The target was a nuclear receptor domain-containing protein from Sauria. Its binding site combined a helical face, bearing lysines and hydrophobic side chains, with neighbouring loops that offered exposed backbone. The binder was an antibody Fv. All structures and binding effects described here were computed, and none were measured.

Target sequence: EESGEKTCAVCGDRASGYHFHVMTCEGCKGFFRRTVLKGIQFTCPFTQSCPVTKAKRRQCQACRYKKCLAVGMRKDS

Starting antibody: VH: QVQLVQSGAEVKKPGASVKVSCKASGYLSDRDFINWMRQAPGQGLEWMGWILGDGLLITYADKFQGRVTFTLDTSISTAYMELSRLRSDDTAVYYCAREIVKYEALDYWGQGTLVTVSS VL: DVVMTQSPLSLPVTLGQPASISCRSSQSVLNRYGYTYLHWYLQKPGQSPQLLIYLVSKRASGVPDRFSGSGSGTDFTLKISRVEAEDVGVYYCMQGLQTPYTFGQGTKLEIK

Backbone model:
Amino acid sequence: EESGEKTCAVCGDRASGYHFHVMTCEGCKGFFRRTVLKGIQFTCPFTQSCPVTKAKRRQCQACRYKKCLAVGMRKDS
Amino acid sequence: QVQLVQSGAEVKKPGASVKVSCKASGYLSDRDFINWMRQAPGQGLEWMGWILGDGLLITYADKFQGRVTFTLDTSISTAYMELSRLRSDDTAVYYCAREIVKYEALDYWGQGTLVTVSS
Amino acid sequence: DVVMTQSPLSLPVTLGQPASISCRSSQSVLNRYGYTYLHWYLQKPGQSPQLLIYLVSKRASGVPDRFSGSGSGTDFTLKISRVEAEDVGVYYCMQGLQTPYTFGQGTKLEIK
Repeated sequence: EESGEKTCAVCGDRASGYHFHVMTCEGCKGFFRRTVLKGIQFTCPFTQSCPVTKAKRRQCQACRYKKCLAVGMRKDS
Repeated sequence: QVQLVQSGAEVKKPGASVKVSCKASGYLSDRDFINWMRQAPGQGLEWMGWILGDGLLITYADKFQGRVTFTLDTSISTAYMELSRLRSDDTAVYYCAREIVKYEALDYWGQGTLVTVSS
Repeated sequence: DVVMTQSPLSLPVTLGQPASISCRSSQSVLNRYGYTYLHWYLQKPGQSPQLLIYLVSKRASGVPDRFSGSGSGTDFTLKISRVEAEDVGVYYCMQGLQTPYTFGQGTKLEIK
């Protein structure tokens, strides 16, 4: 594992630390928290393969949430 | 590990609705998807859509949009698929299957539920 | 939609001989992170499908090592090194990259 470089596992933005068990930026930390706390349901308007990058992460919230899950983000049980 | 048990076979008339249940008898993570497929007699597999185990992501295949609804009852680890305005070409075996989000593969399947639509 | 095309659709095989099934996708099923979402399922007579191979070449739990998968781009192959009686059934490839998820037409393997 590389040390010293902090990159958000979800979108590739600069990470601020481990949040919900994954190295993430503040934006993806907040997004995941709001989504699970408020129970917000998302639908992808495309094919569930939208890019999730710093520039594009807000274009499809369904794919952003799916990526959060795929990289291992979870709330504590 | 996970075992998916579906509700029993149904016979319906055209125009009716059917609701198929899919109960997980082992661990079912809120991080896993439940997918729904169907297989008409002697035919291949057709994907109908999925719902995430926490209910926060739902996708319906375009062919079924407007006629199919996926729901969850997380208190009993059960997913439901309801198909409305049935017609004879909806006769099929309906399957639920678990998808692990990382691989997008269907690793455990229910036993299937035959739905027959006839006059 | 991504169209998955299998060949052959009917595959009679002598016990103990190898078998090979081809699957072609109408477009790449490689995601931007290096995963190729191509999976194989076996539906034995009277049963629901079961996962056989995922991500092109990885065997699912409990799948014998006589089953192997390979391929890249749009061309994929499932091989059985020595066919056994319990291998009869219909084999499906599936792409899981984008919705709708799509299956090949199926290859019915029979012992001749």

Antibody residues carry H: for the heavy chain or L: for the light chain, and target residues have no prefix. Numbering runs sequentially along each chain and follows no antibody scheme.

In the starting model, CDR-H2 laid H:L52, H:L56 and H:L57 around Y65 and the loop containing F42, while H:D54 hydrogen-bonded to Y65. H:F33 and H:V101 lay against K66, which formed a salt bridge with H:E104, and H:R31 reached the backbone of L69 and M73. In the light chain, CDR-L1 met S49, P51 and K67, and CDR-L3 ran along T47 and Q48. Each variant was made from, and compared with, the best design so far, called the incumbent.

The variant L:L97→V, in CDR-L3, was predicted to bind better and became the incumbent. Leucine had only grazed T47, Q48 and S49, and the shorter valine brushed S49 alone. Next door, L:Q98 lost its hydrogen bond to T47. These contacts did not explain the gain.

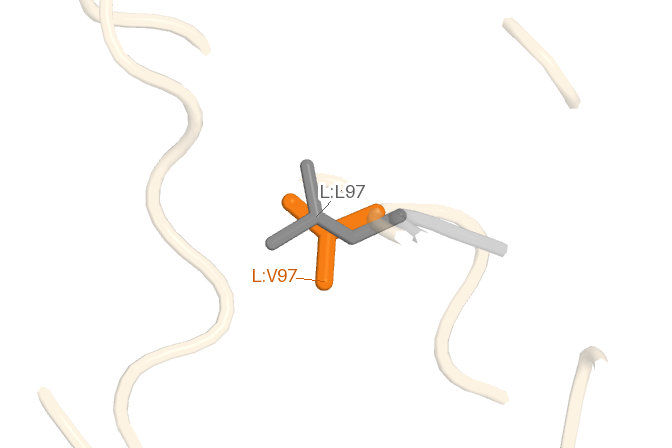
L:L97→V, with no target residue near enough to draw; close-ups show the old side chain in gray, the new one in orange and target residues in blue. Dashes in these pictures mark polar contacts in a single prediction; the description keeps to bonds found in a majority of the models.

With H:L56→D, in CDR-H2, predicted affinity fell sharply. Leucine had nestled among T35, G39, I40 and Y65 while its backbone hydrogen-bonded to that of F42. The variant could not be placed reliably on the target, so its contacts were unknown. Burying a carboxylate means stripping away its water, a plausible penalty here. Leucine stayed.

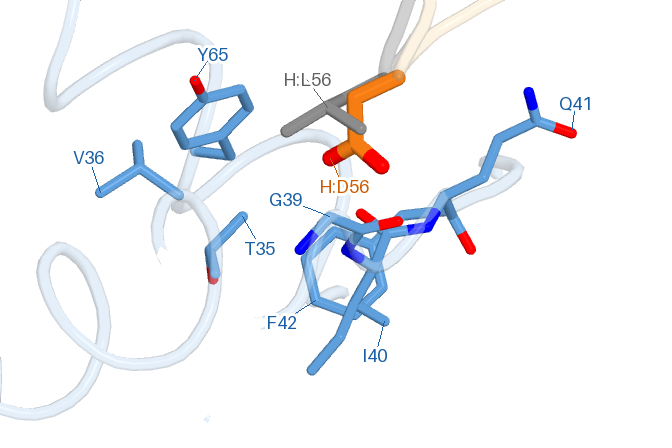
H:L56→D laid onto the incumbent's pose, with T35, G39, I40, F42 and Y65.

H:L52→I, in the same loop, scored far below the incumbent and was dropped. Leucine had rested against Y65 and L69, whereas the isoleucine variant gave no trustworthy binding geometry. These side chains share size and hydrophobicity, which suggested that shape mattered: isoleucine branches closer to the backbone and may have fitted the loop or the helix poorly.

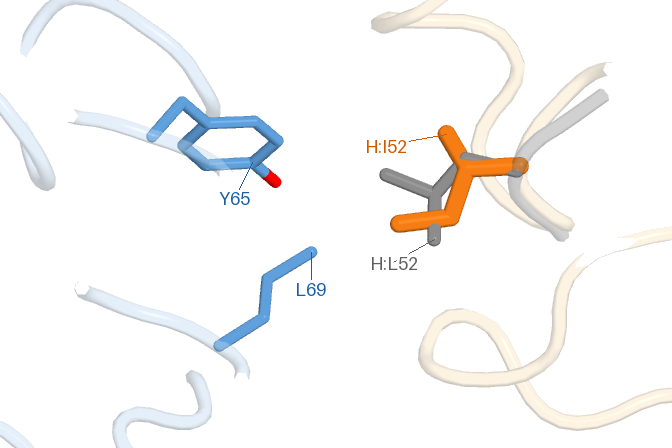
H:L52→I beside Y65 and L69.

The CDR-L1 mutation L:R32→Y was predicted to be beneficial and was carried forward. In the incumbent, arginine had leaned on P51 alone. Tyrosine spread across C50, P51 and V52 and hydrogen-bonded to the V52 backbone, although H:I58 lost touch with Q41. A flat ring tipped with a hydroxyl probably suited this mixture of nonpolar side chains and exposed backbone.

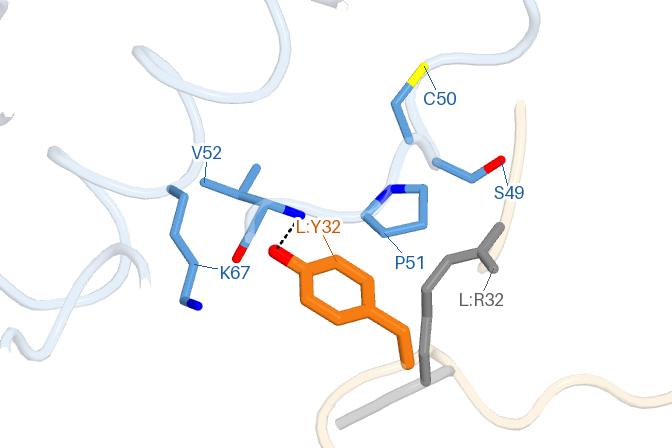
L:R32→Y with S49, C50, P51, V52 and K67.

L:V97→L, restoring the original CDR-L3 residue, was expected to give a weaker binder. Valine had skimmed Q48 and S49, and leucine pressed more closely on S49. Elsewhere, however, L:Y32 lost its hydrogen bond to V52, H:W50 parted from K66, and H:L56 from Q41. Those losses may have outweighed the closer local fit, and the incumbent kept valine.

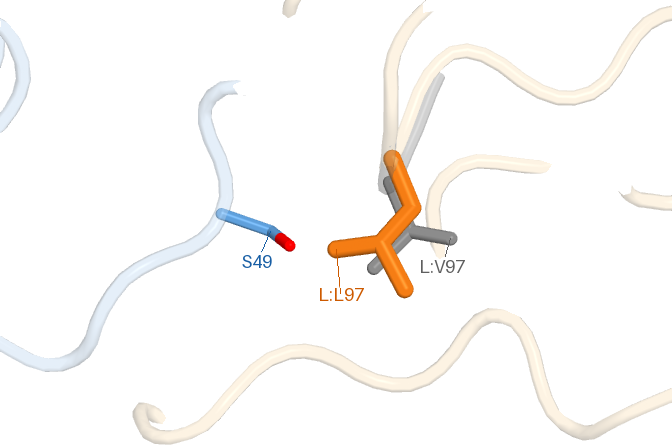
L:V97→L next to S49.

For H:F33→E, in CDR-H1, the prediction was much worse binding, so phenylalanine remained. The ring had lain against K66, and glutamate formed a salt bridge with that lysine instead. The wider interface shifted: among other changes, H:W50 gained a hydrogen bond to Q48 while L:Y32 lost its bond to V52. Lysine has a long hydrocarbon stem beneath its charge. With H:E104 already available as a partner, covering that stem was probably worth more than adding another acid.

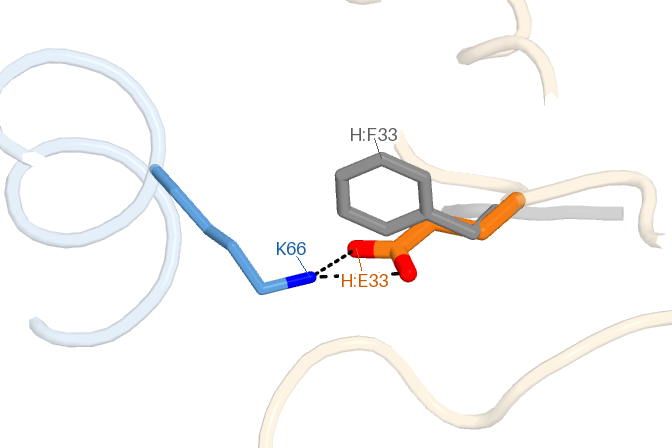
H:F33→E beside K66.

A variant combining L:Y33→E in CDR-L1 with L:V97→L and L:Y101→H in CDR-L3 scored above the incumbent, and all three mutations were carried forward. L:Y33 had rested on K67, and L:E33 now made a salt bridge with it. L:L97 settled against S49, which valine had only brushed, while L:H101 gave up tyrosine's faint contact with K66. Contacts of H:W50 with K66, H:L56 with T35 and H:V101 with L69 also disappeared. The new charge pair was a plausible contributor, particularly as L:V97→L alone had been predicted to be deleterious, but no single mutation could be credited.

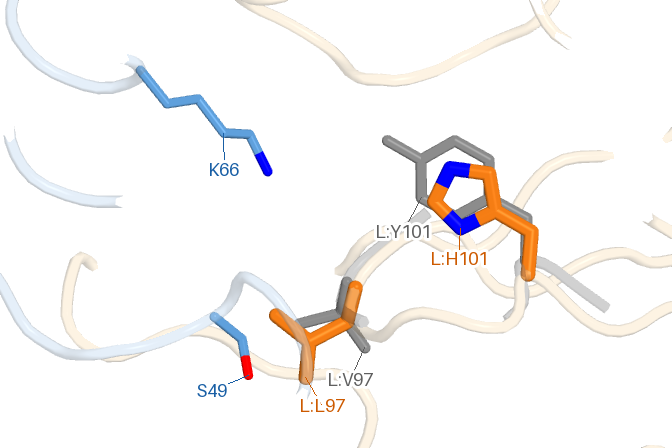
L:V97→L and L:Y101→H with S49 and K66.

Predicted affinity fell with L:Y32→D, and tyrosine was retained. It had covered P51 and V52 and hydrogen-bonded to K67 and the V52 backbone, whereas aspartate scarcely reached P51 and V52. H:V101 gained contact with L69, and L:E33 lay closer along K67. A short, charged side chain was presumably a poor match for the nonpolar part of this loop.

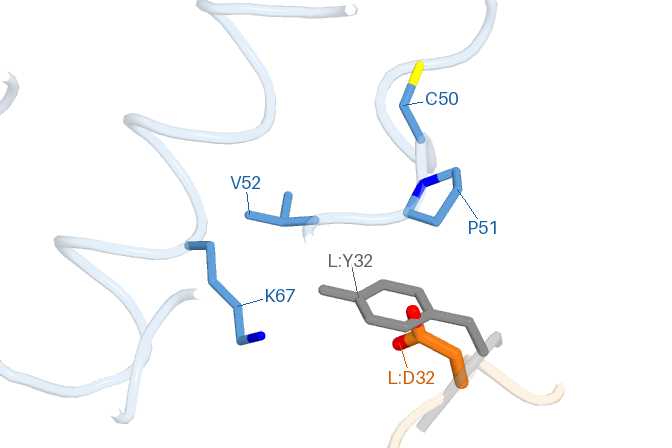
L:Y32→D with C50, P51, V52 and K67.

In CDR-H3, H:E104→Y was predicted to be deleterious and was not kept. Glutamate's salt bridge with K66 gave way to a tyrosine that lay along the lysine and hydrogen-bonded to it. H:V101 lost its own contact with K66, while H:L56 regained T35. A neutral hydrogen bond apparently could not replace the charge pairing at this position.

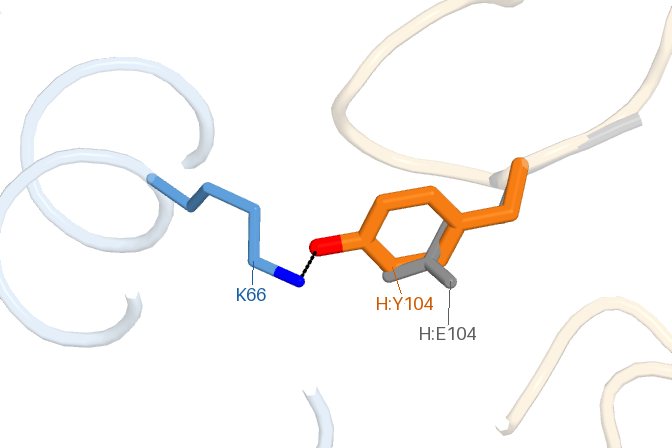
H:E104→Y beside K66.

The H:L56→R variant was expected to be a far weaker binder, leaving the incumbent in place. Leucine had touched G39 and Y65. Arginine kept those contacts and the backbone bond with F42, extended to T35, V36 and I40, and hydrogen-bonded to the backbone of T35 and V36. The cost of partly burying a bulky, charged group may have exceeded all that the added contacts returned.

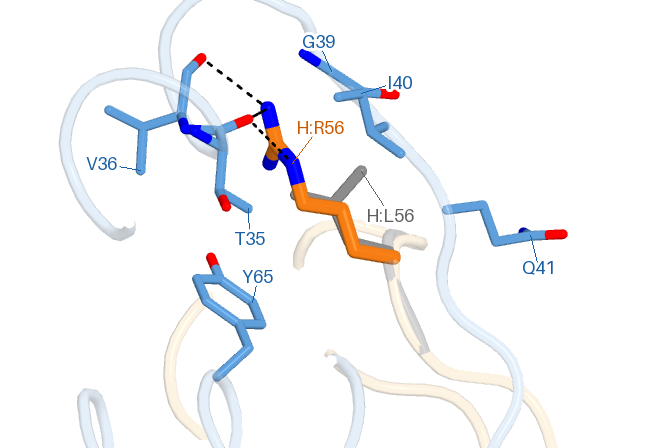
H:L56→R among T35, V36, G39, I40, Q41 and Y65.

H:F33→D lowered predicted affinity steeply and was discarded. The ring that had covered K66 was gone, and the variant had no dependable modelled position from which to read new contacts. Together with the glutamate result, this suggested that an acid was a poor substitute for nonpolar surface here, whatever its length.

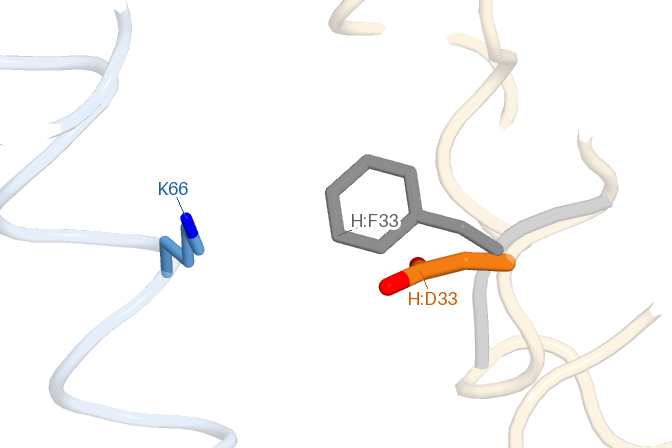
H:F33→D laid onto the incumbent's pose, near K66.

Together, H:L28→T, H:K102→P and L:Y32→S were predicted to be neutral, and none was adopted. Neither H:L28 nor H:T28, in CDR-H1, held a lasting contact. Proline removed a marginal CDR-H3 contact with A70, and serine lost tyrosine's interactions with P51, V52 and K67. CDR-L3 also loosened at Q48 and S49. Meanwhile H:L56 reached T35, and H:I58 met Q41 and formed a backbone hydrogen bond with F42. Heavy-chain gains may have offset light-chain losses. The individual effects could not be separated, but L:Y32 was evidently dispensable in this combination.

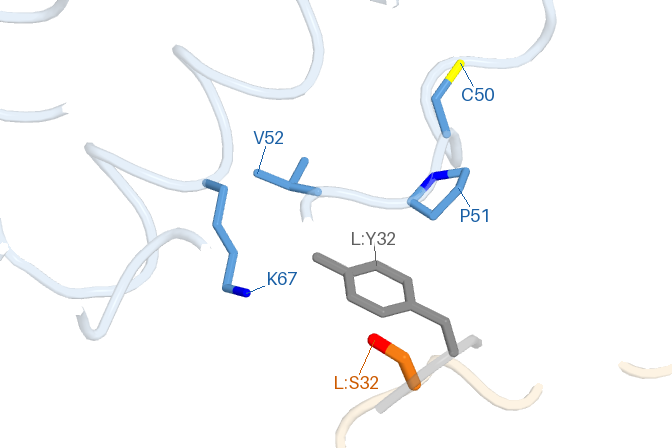
L:Y32→S with C50, P51, V52 and K67.

The variant carrying H:L56→Q was predicted to bind much worse, so leucine again stayed. Glutamine preserved the G39 contact and the backbone bond with F42, added I40, and exchanged leucine's nonpolar contact with Y65 for a hydrogen bond. Acidic, basic and neutral polar replacements had now all scored far below leucine, pointing to a need for hydrophobicity beyond the mere absence of charge.

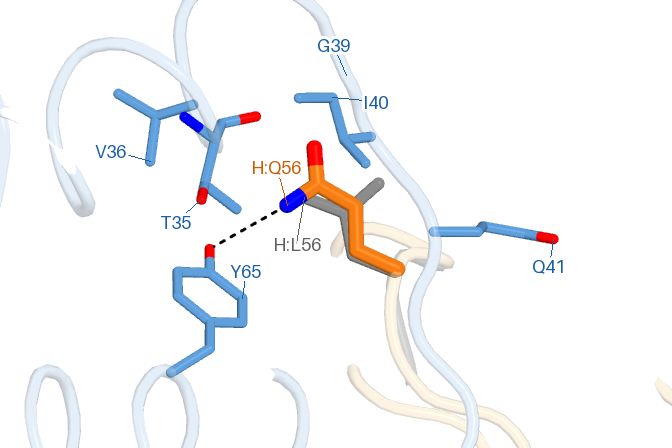
H:L56→Q among T35, V36, G39, I40, Q41 and Y65.

L:Q98→L, in CDR-L3, scored below the incumbent and was set aside. Both side chains lay against T47, and the variant even added close contact between H:L56 and T35 and between H:E104 and K66. The contacts offered no explanation, though a polar amide may be better suited than leucine to sit beside a threonine hydroxyl.

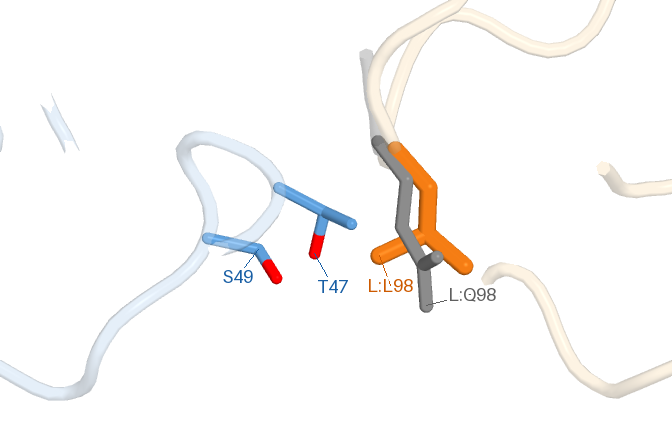
L:Q98→L with T47 and S49.

Predicted affinity was essentially unchanged by H:K102→M, and the incumbent kept its lysine. Either residue made only glancing contact with A70. H:V101 gained L69, while L:T99 lost Q48. This CDR-H3 side chain seemed too peripheral for its charge to matter much.

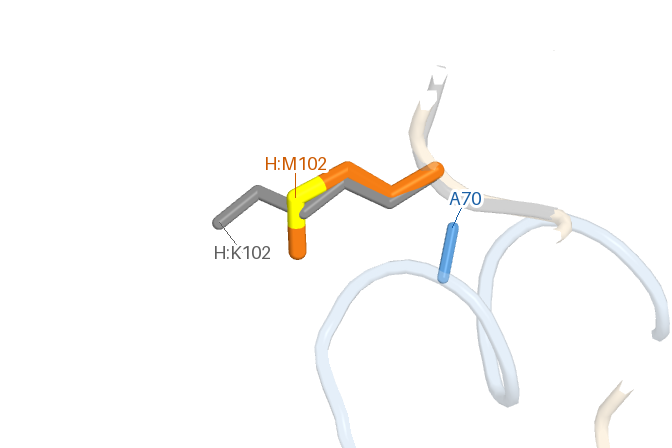
H:K102→M near A70.

The CDR-H2 mutation H:D54→E was predicted to be strongly deleterious, and aspartate was retained. It had hydrogen-bonded to Y65, whereas glutamate, longer by one methylene, formed a salt bridge with K75 instead. H:V101 also gained contact with L69. The exact placement of the short carboxylate at Y65, or its effect on the loop's shape, probably mattered more than a new charge pair.

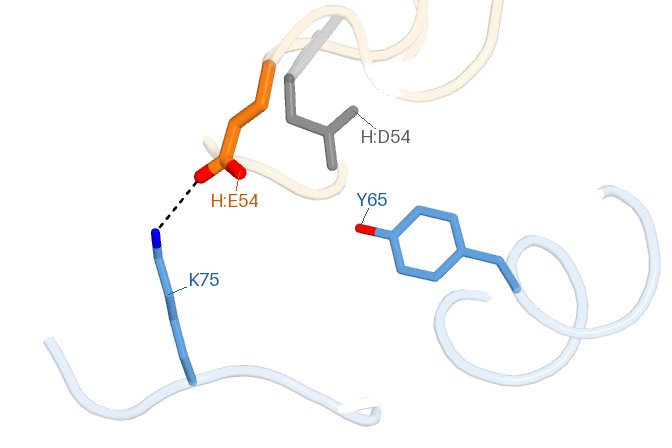
H:D54→E with Y65 and K75.

H:R31→Y, in CDR-H1, scored about level with the incumbent and was not carried forward. Arginine had hydrogen-bonded to the backbone of L69 and M73 while touching L69 and G72. Tyrosine gave up those bonds and rested against L69 and R74, so aromatic contact may have compensated for the lost polar interactions.

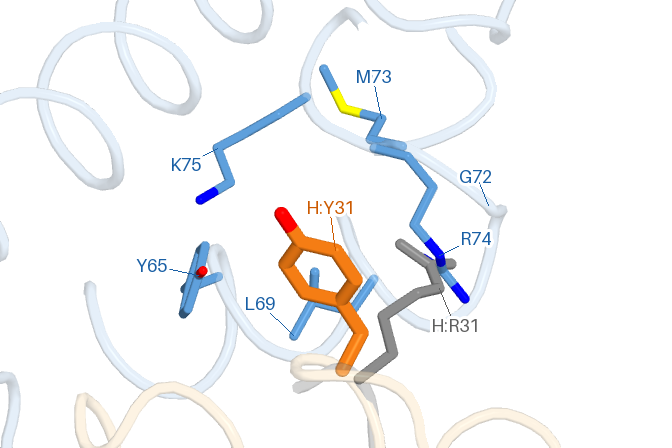
H:R31→Y with L69, G72, M73 and R74.

The best design overall was therefore the incumbent established by L:Y33→E, L:V97→L and L:Y101→H. It differed from the start by L:R32→Y, L:Y33→E and L:Y101→H, since L:L97 had been restored. It was expected to be a far stronger binder than the starting antibody, and its interface was modelled with confidence.

Its sequence: VH: QVQLVQSGAEVKKPGASVKVSCKASGYLSDRDFINWMRQAPGQGLEWMGWILGDGLLITYADKFQGRVTFTLDTSISTAYMELSRLRSDDTAVYYCAREIVKYEALDYWGQGTLVTVSS VL: DVVMTQSPLSLPVTLGQPASISCRSSQSVLNYEGYTYLHWYLQKPGQSPQLLIYLVSKRASGVPDRFSGSGSGTDFTLKISRVEAEDVGVYYCMQGLQTPHTFGQGTKLEIK

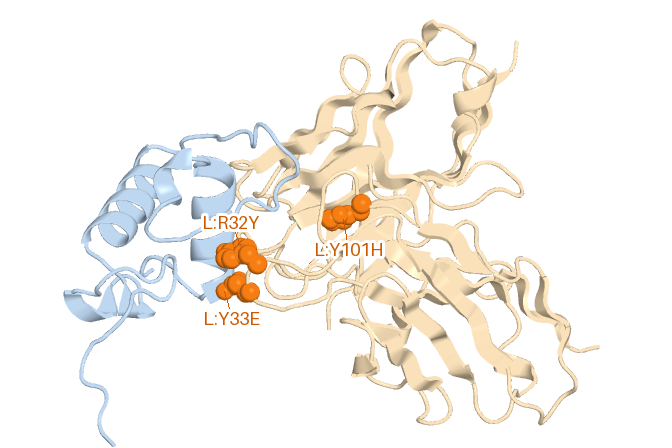
The whole final complex, with the target in pale blue, the binder in pale orange and side chains that differ from the start as orange spheres.

Against this target, the predictions favored a closely fitted, largely hydrophobic CDR-H2 around Y65 and L69: leucine at H:52 and H:56, with a short aspartate at H:54 bonding to Y65. H:L57 shared that surface but was never varied. At K66 they favored divided roles, with the ring of H:F33 against the side chain and the acid of H:E104 pairing with its charge. Backbone hydrogen bonds from H:L56 to F42 and from L:T99 to T47 tied the antibody to the target's loop.

In the light chain, the predictions preferred tyrosine to arginine or aspartate at L:32, over P51 and V52, and glutamine to leucine at L:98. They also favored an acid at L:33 facing K67, though only tested as part of a combination. H:31 and H:102 tolerated the replacements tried. The changes to avoid, on these predictions, were polar or charged residues at H:56, acids at H:33, loss of the charge at H:104, and even the conservative-looking H:L52→I and H:D54→E. Extra hydrogen bonds or salt bridges did not make up for disturbing those positions.